A nanobody against the sulfur carrier subunit of molybdopterin synthase

The starting design is a nanobody that sits on its target mainly through CDR3, with help from CDR1 and CDR2. The target is the sulfur carrier subunit of molybdopterin synthase from Bacteroidota. All structures and effects described here are computed, not measured.

Target sequence: MPTLIIPTPLRKFTDSQGTFSAPADTVKSLLASLAEAHPGLKPHLFEDSGALRSFIRVYVGDEDIHALQGEDTPLDGRDDVSIIPAIAGGVGRSIL

Starting nanobody: QVQLQESGGGLVQAGGSLRLSCAASGRTFSDYAMGWFRQAPGKEREFVTAISDSGDSTNYADSVKGRFTISRDNAKNTAYLQMNSLKPEDTAVYYCAGEVWGYTSDEKYWDYWGQGTQVTVSS

Predicted structure:
């Protein structure tokens, strides 16, 4: 099963688990399985339309899925998928 | 899932003080960093201040440092903005907001928003 690495700020919504694994053929189906298993993640990852929020980047290994097939990017059981917030505004990340 | 409601706005003379409150309902308040944004007429909404989920860390816009203080009471599910030494340029609608990501200055990272409360500072 592919493995999704959960961003540290969101682990309060996944019972402190740092990873999520589920049967999934694509990035889209893995993200859908995550949201079903942990519904508290939905408003932090997705717009009301179901699209990922504009600052969210998804990687398969070290490749941004924009350089692949987007959410249709195929996954196999060895793939690590990362959700990473992009830094906007440039001057510094606040640590709260 | 989280509803935020601001209160405490009003009209105050320059040099005066106000305390805004933000009451949260729904999911656990202690999961969220809380913050305040403001929007003056004809201007874009701007970051004012934020406080971490535990209350241990704060951040302030340069224009309000030393005058405004954010705090929170997790037992009451409420965040507060103490505004001192108010100036006419502080006149705005003040919005309470909540987020989990820790990026305080860009409003697109903030997940939940109140309806706003008007603060008017007369000269």
């Amino acid at each position: 099963m592919p493995t999704l690495i959960i961003p540290t700020p969101l682990r309060k919504f996944t019972d402190s688990q740092g990873t999520f694994s589920a049967p999934a053929d694509t990035v889209k189906s893995l993200l859908a399985s995550l949201a079903e298993a942990h519904p508290g993640l939905k408003p932090h990852l997705f717009e009301d339309s179901g699209a990922l929020r504009s600052f969210i980047r998804v990687y398969v290994g070290d490749e941004d899925i924009h350089a692949l097939q987007g959410e249709d990017t195929p996954l196999d059981g060895r793939d690590d998928v990362s959700i990473i917030p992009a830094i906007a505004g440039g001057v510094g990340r606040s640590i709260l | 899932q989280v509803q935020l409601q601001e209160s405490g706005g009003g009209l105050v003379q320059a040099g005066g003080s106000l305390r805004l409150s933000c009451a949260a309902s729904g999911r656990t308040f202690s999961d969220y960093a809380m913050g305040w944004f403001r929007q003056a007429p004809g201007k874009e909404r701007e970051f004012v201040t934020a406080i971490s989920d535990s209350g241990d860390s704060t951040n302030y816009a340069d224009s309000v440092k030393g005058r405004f203080t954010i705090s929170r009471d997790n037992a009451k599910n409420t965040a507060y903005l103490q505004m001192n030494s108010l100036k006419p340029e502080d006149t705005a609608v003040y919005y309470c907001a909540g987020e989990v990501w820790g990026y305080t200055s860009d409003e697109k990272y903030w997940d939940y928003w109140g309806q706003g409360t008007q603060v008017t500072v007369s000269s």

Both chains are numbered sequentially, without an antibody numbering scheme. In CDR3, W101 lies against the target's P7, L10, H44, L45, F55, I56 and P85, a largely hydrophobic patch. Nearby, the binder's V100, Y109 and D111 meet the target's F13, F55 and R53, respectively. D31 in CDR1 and D53 in CDR2 engage the target's K12. Each variant is built on and compared with the reference, the best design so far. Substitutions always refer to the binder.

The first variant combines R27Q in CDR1 with K108Y in CDR3. R27 has no lasting target contact, while K108 rests on the target's F55 and hydrogen-bonds to R53 through its backbone. The pair is predicted to impair binding. The variant cannot be placed reliably, so a poor fit of the tyrosine ring beside F55 is only a guess.

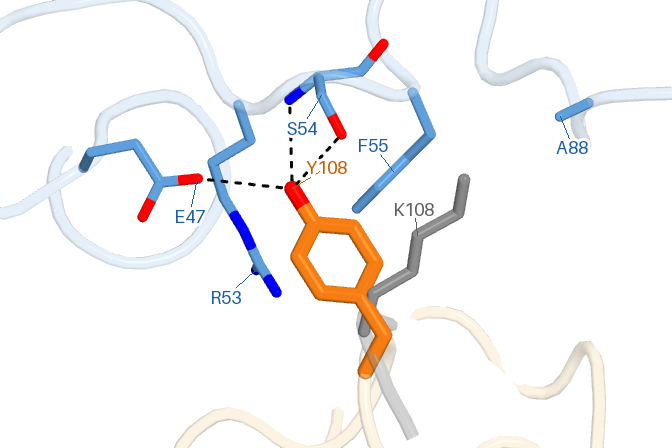
K108Y beside the target's R53, S54 and F55, with the old side chain gray, the new one orange and target residues blue. Dashes in these pictures mark polar contacts in a single prediction; the discussion ignores those that don't recur across predictions.

Next come Y103F and Y109K in CDR3. Y103 leans on the target's R93, and Y109 covers F55 while hydrogen-bonding to the backbone of A86 and A88. This variant is expected to be a weaker binder, and its position is uncertain. Exchanging a ring for a flexible, charged chain next to F55 is a plausible cause, though the other substitution may contribute.

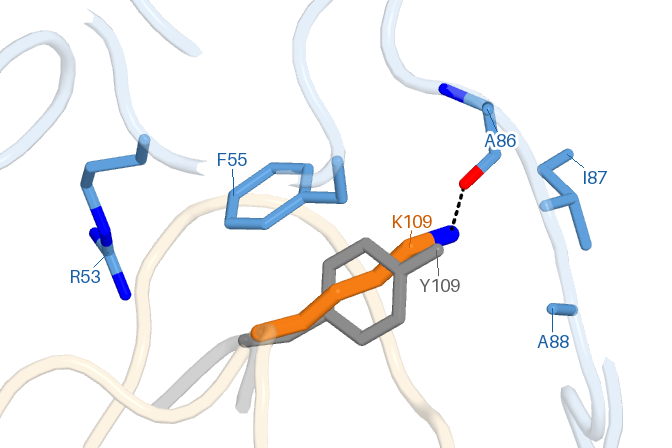
Y109K with the target's R53, F55 and A86 to A88.

T104Q, K108V and Y112Q alter CDR3 residues that touch the target's L96, its R53 and F55, and its P43 and H44, respectively. Together they are predicted to improve binding, and the variant becomes the reference. V108 keeps the lysine's contacts, Q104 grazes the target's R93 to I95, and Q112 only brushes P43 and H44. The binder's D111 now also packs against R53. Removing a positive charge near that arginine may help, but the credit belongs to the group.

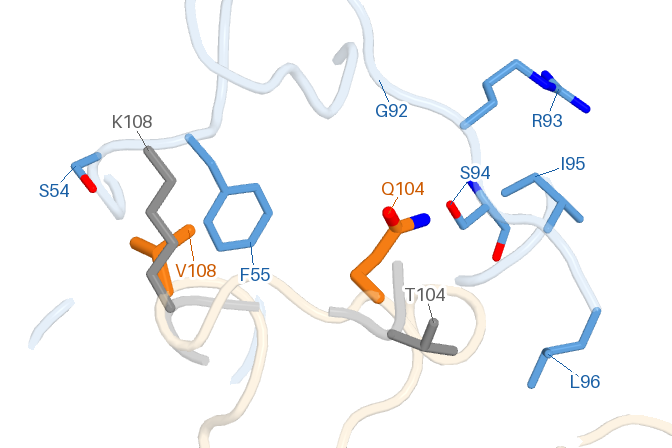
K108V and T104Q with the target's S54, F55 and G92 to L96.

R27K and Y103A follow. In this reference, R27 lightly touches the target's F13 and G40, and Y103 lies against L96. Predicted binding is essentially unchanged, so the reference stays. Neither new residue holds a contact, and W101 loses its packing on the target's L45. The ring at 103 appears dispensable here.

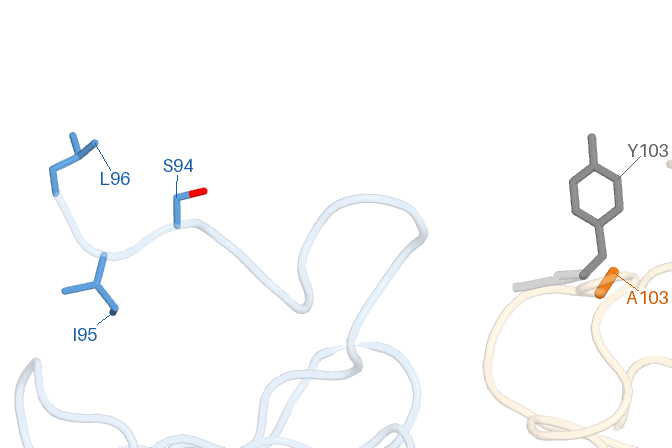
Y103A with the target's S94, I95 and L96.

V100D and Y103R place charges in CDR3, where V100 nestles against the target's K12, F13 and H44 and Y103 meets L96. The predicted effect is strongly negative, with no dependable binding mode. Aspartate is the likelier culprit, since shielding a carboxylate from water beside F13 is costly, but arginine is not tested separately.

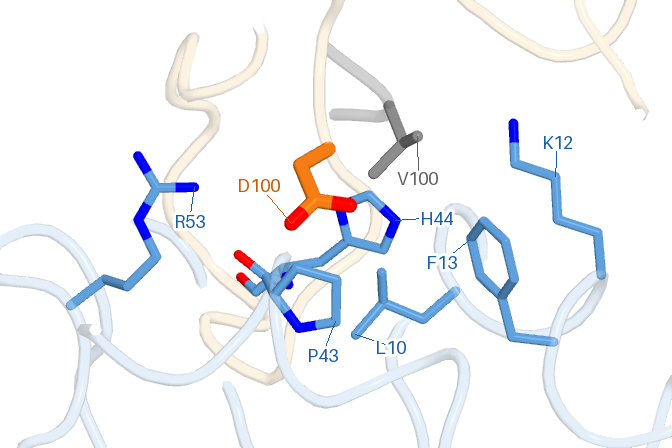
V100D laid onto the earlier design's pose, near the target's K12, F13 and H44.

In CDR1, R27I replaces the arginine that skims the target's F13 and G40, and Y32L replaces a tyrosine lying against H44. These substitutions are expected to reduce affinity sharply. No clear pose emerges. Leucine may be a poor stand-in for a flat ring against histidine.

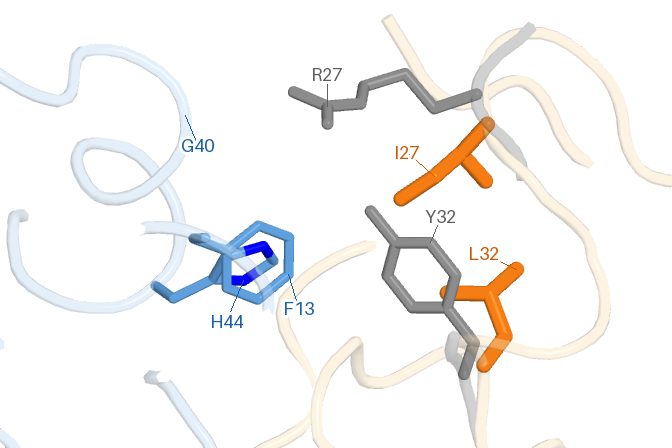
Y32L and R27I laid onto the earlier design's pose, with the target's F13, G40 and H44.

R27S shortens the same arginine, and Q104T restores the original threonine where glutamine grazes the target's R93 to I95. The variant is predicted to bind more tightly and becomes the reference. S27 has no persistent contact, and T104 just reaches R93. The gains lie elsewhere: W101 recovers its hydrogen bond to the backbone of the target's H44, and Y109 packs against P85. The smaller side chains may let the loops settle better.

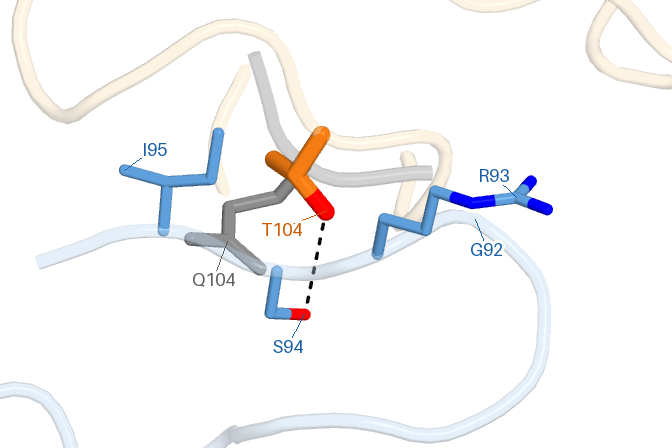
Q104T with the target's G92 to I95.

Y32H changes the ring against the target's H44, while D106Y enlarges a CDR3 residue that only skirts I87. A much weaker binder is expected. With no trustworthy pose, the cause stays open: histidine may cover H44 less well, or tyrosine at 106 may disturb the loop.

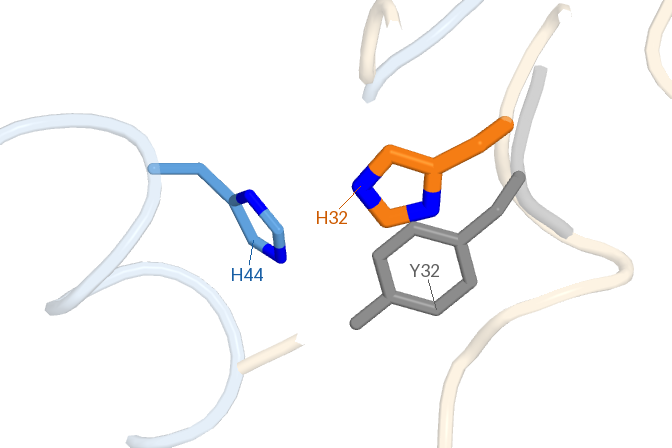
Y32H beside the target's H44.

The next variant carries D106N, D111Y and Q112Y. D106 is at the edge of the target's I87, and Q112 has no regular partner. D111 hydrogen-bonds to the target's H44 and packs against R53, with which it forms a salt bridge. The combination is predicted to impair binding severely. The nanobody shifts, N106 and Y111 find no stable contacts, and Y112 only grazes H44. The backbone hydrogen bonds from V108 and Y109 to R53 disappear, as does Q1's contact with the target's P43. The salt bridge appears to be lost without compensation.

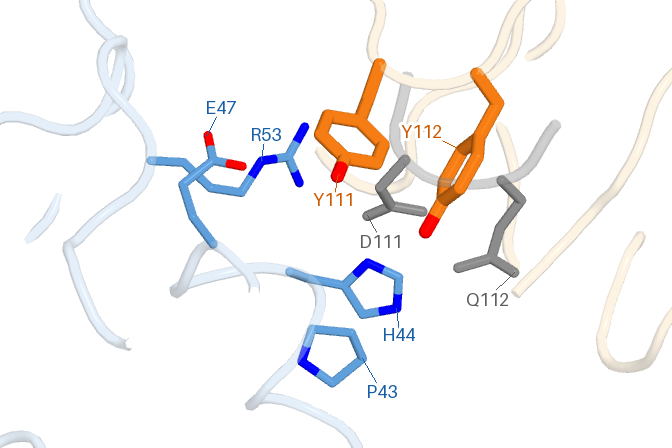
D111Y and Q112Y with the target's P43, H44, E47 and R53.

G102K, S105I and D106L change the middle of CDR3. G102 has no consistent contact, while S105 and D106 lightly touch the target's R93 and I87. Here the predicted effect is large and negative, and no convincing complex forms. Such faint contacts do not explain it. Glycine and small polar residues often support turns, so the loop's shape may be what suffers.

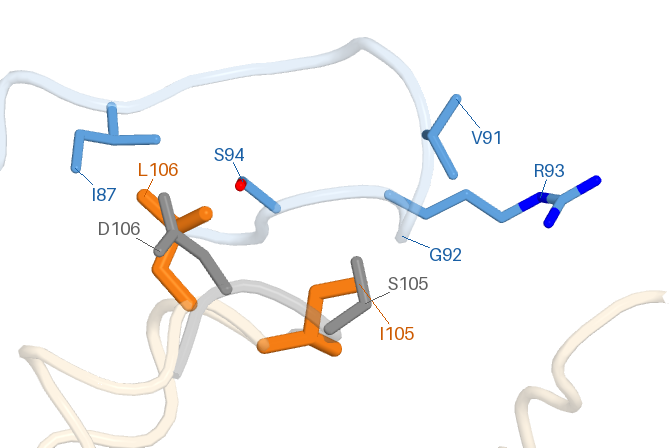
D106L and S105I laid onto the earlier design's pose, with the target's I87 and V91 to S94.

Y109A removes the ring lying on the target's F55 and P85, and Q112Y restores tyrosine at a position now without steady contact. The variant is predicted to bind more weakly. In a shifted pose, A109 keeps the backbone hydrogen bond to R53 and touches F55 but not P85, while Y112 packs against H44. W101 loses its hydrogen bond to H44, and packing by D111 on R53 and Q1 on P43 is lost too. The ring at 109 probably helps seat the loop, although tyrosine at 112 could also move it.

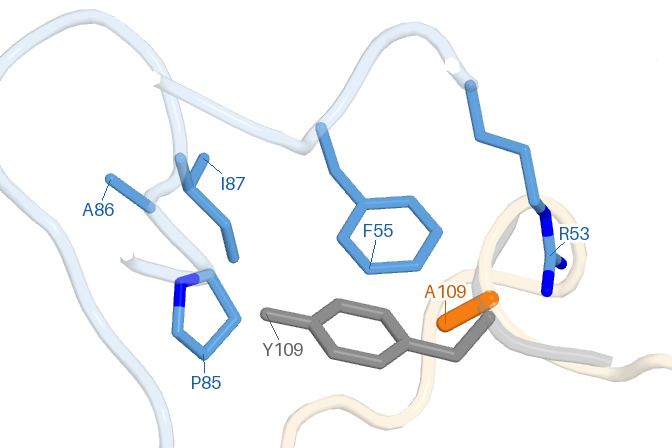
Y109A with the target's R53, F55 and P85 to I87.

D106N neutralizes the residue bordering the target's I87, and V108K returns lysine to the position that contacts F55 and R53. The pair is expected to reduce affinity. N106 brushes A88, and K108 keeps the backbone hydrogen bond to R53 but no longer packs on F55. Y109 loses its own bond to R53. This fits the earlier suggestion that compact, uncharged valine suits position 108, without isolating it.

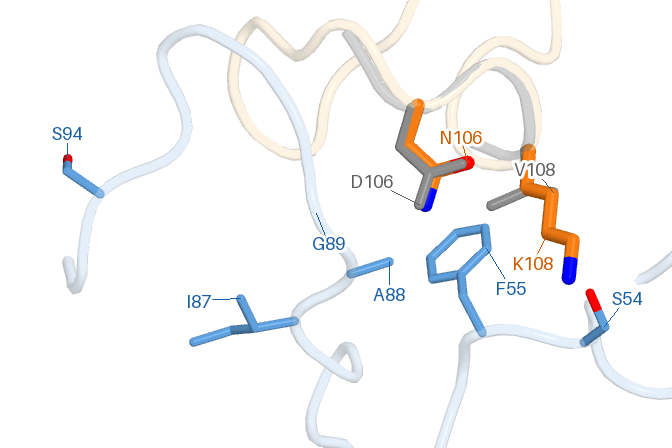
V108K and D106N with the target's S54, F55 and I87 to G89.

Y109A is now paired with D111Y, replacing both the ring on the target's F55 and P85 and the aspartate that engages H44 and R53. The variant is expected to be a far weaker binder. Its placement is unresolved, perhaps because neighboring supports for CDR3 change at once.

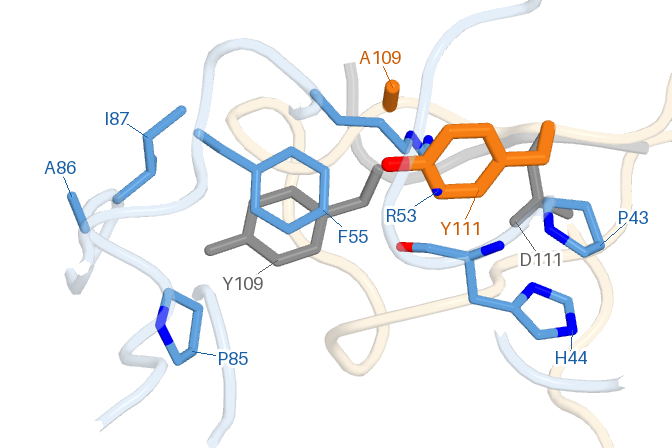
D111Y and Y109A laid onto the earlier design's pose, with the target's H44, R53, F55 and P85.

E99Q accompanies D111Y in the following variant. E99, in CDR3, has no sustained target contact, and D111 again holds the target's H44 and R53. These substitutions are predicted to improve binding greatly, giving a new reference. Q99 stays out of contact, but Y111 hydrogen-bonds to H44 and packs against H44, R53 and F55. V108 loses its contacts, and Y109 its backbone bond to R53.

A tyrosine can lie against aromatic rings and arginine while still offering a hydrogen bond, which may outweigh the lost salt bridge. Yet both earlier variants with D111Y fared much worse, so context matters. Tyrosine may need the charge at 99 removed, or Y109 and Q112 left in place. E99Q could also help in its own right.

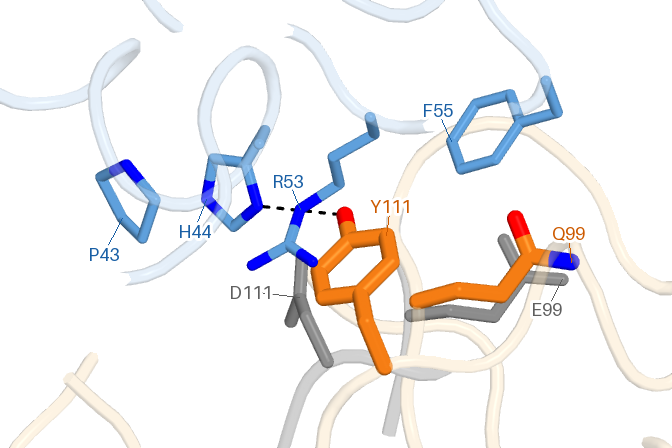
D111Y and E99Q with the target's P43, H44, R53 and F55.

Y32E, W101Q and Y111A each replace an aromatic residue. Y32 meets the target's H44, W101 covers the hydrophobic patch, and Y111 spans H44, R53 and F55. A steep drop in affinity is predicted, and the nanobody has no well-defined position. Losing so much ring surface is the likely reason, though no single residue can be blamed.

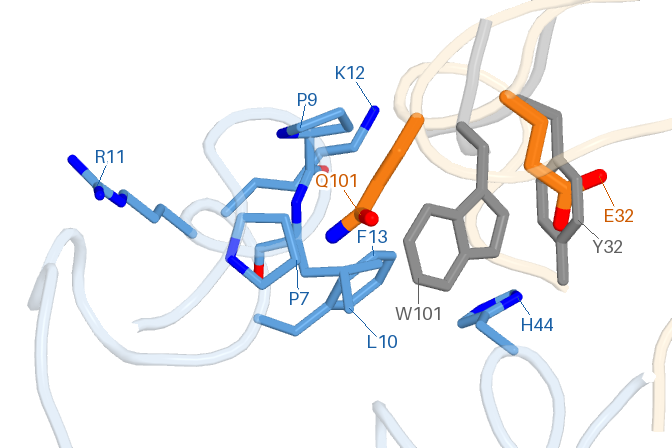
W101Q and Y32E laid onto the earlier design's pose, with the target's P7, L10, F13 and H44.

Y32W enlarges the ring against the target's H44, and D53Y replaces the CDR2 aspartate that forms a salt bridge with K12. The variant is predicted to bind much more weakly, without a credible pose. Tyrosine cannot balance the lysine's charge, and tryptophan may be too bulky at 32.

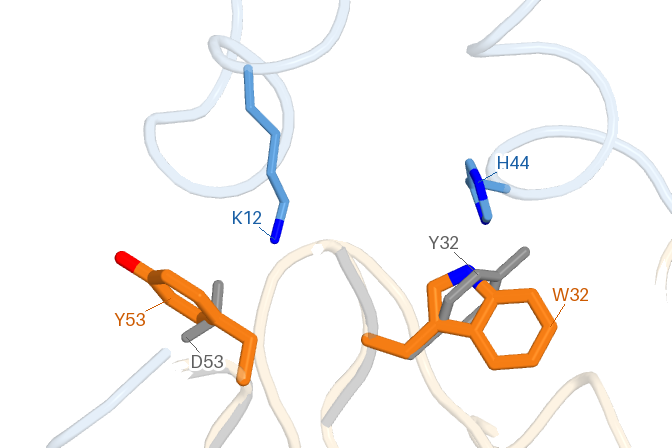
D53Y and Y32W laid onto the earlier design's pose, with the target's K12 and H44.

Y103F and Y111F each remove a hydroxyl group. Y103 now rests on the target's I95, while Y111 hydrogen-bonds to H44 and lies against H44, R53 and F55. Despite the small chemical change, the pair is expected to reduce affinity greatly. The pose is again uncertain. Since position 103 tolerated alanine earlier, loss of the hydrogen bond from 111 is the likelier explanation.

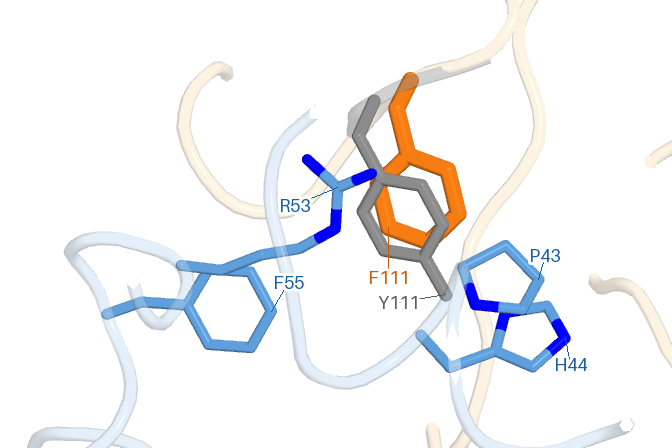
Y111F laid onto the earlier design's pose, with the target's P43, H44, R53 and F55.

The best design is therefore the reference made with E99Q and D111Y, which also carries R27S, K108V and Y112Q. Its interface is modelled with confidence, and it is predicted to bind far more tightly than the starting design.

Final nanobody: QVQLQESGGGLVQAGGSLRLSCAASGSTFSDYAMGWFRQAPGKEREFVTAISDSGDSTNYADSVKGRFTISRDNAKNTAYLQMNSLKPEDTAVYYCAGQVWGYTSDEVYWYQWGQGTQVTVSS

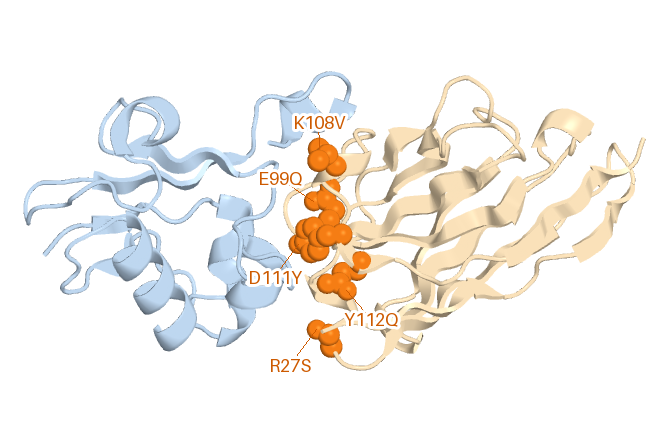
The final complex, with the target pale blue, the binder pale orange and side chains that differ from the start as orange spheres.

Against this target, the predictions favor an aromatic CDR3 with well-placed hydrogen bonds. The binder's W101 covers the hydrophobic patch and bonds to the backbone of the target's H44. Y109 lies on F55 and P85 and bonds to the backbone of A86, while Y111, in the company of Q99, spans H44, R53 and F55. Around this core, the favored design keeps a small hydrophobic V100 against the target's F13, Y32 against H44, and D31 and D53 at K12, the latter supplying a salt bridge.

The predictions also lean toward serine at binder position 27, valine at 108 and glutamine at 112, although these arrived in combinations and hold no firm contacts in the final model. They argue against charge at 100, replacing the rings at 32, 101 and 109, removing the hydroxyl at 111, and adding bulk across 102, 105 and 106.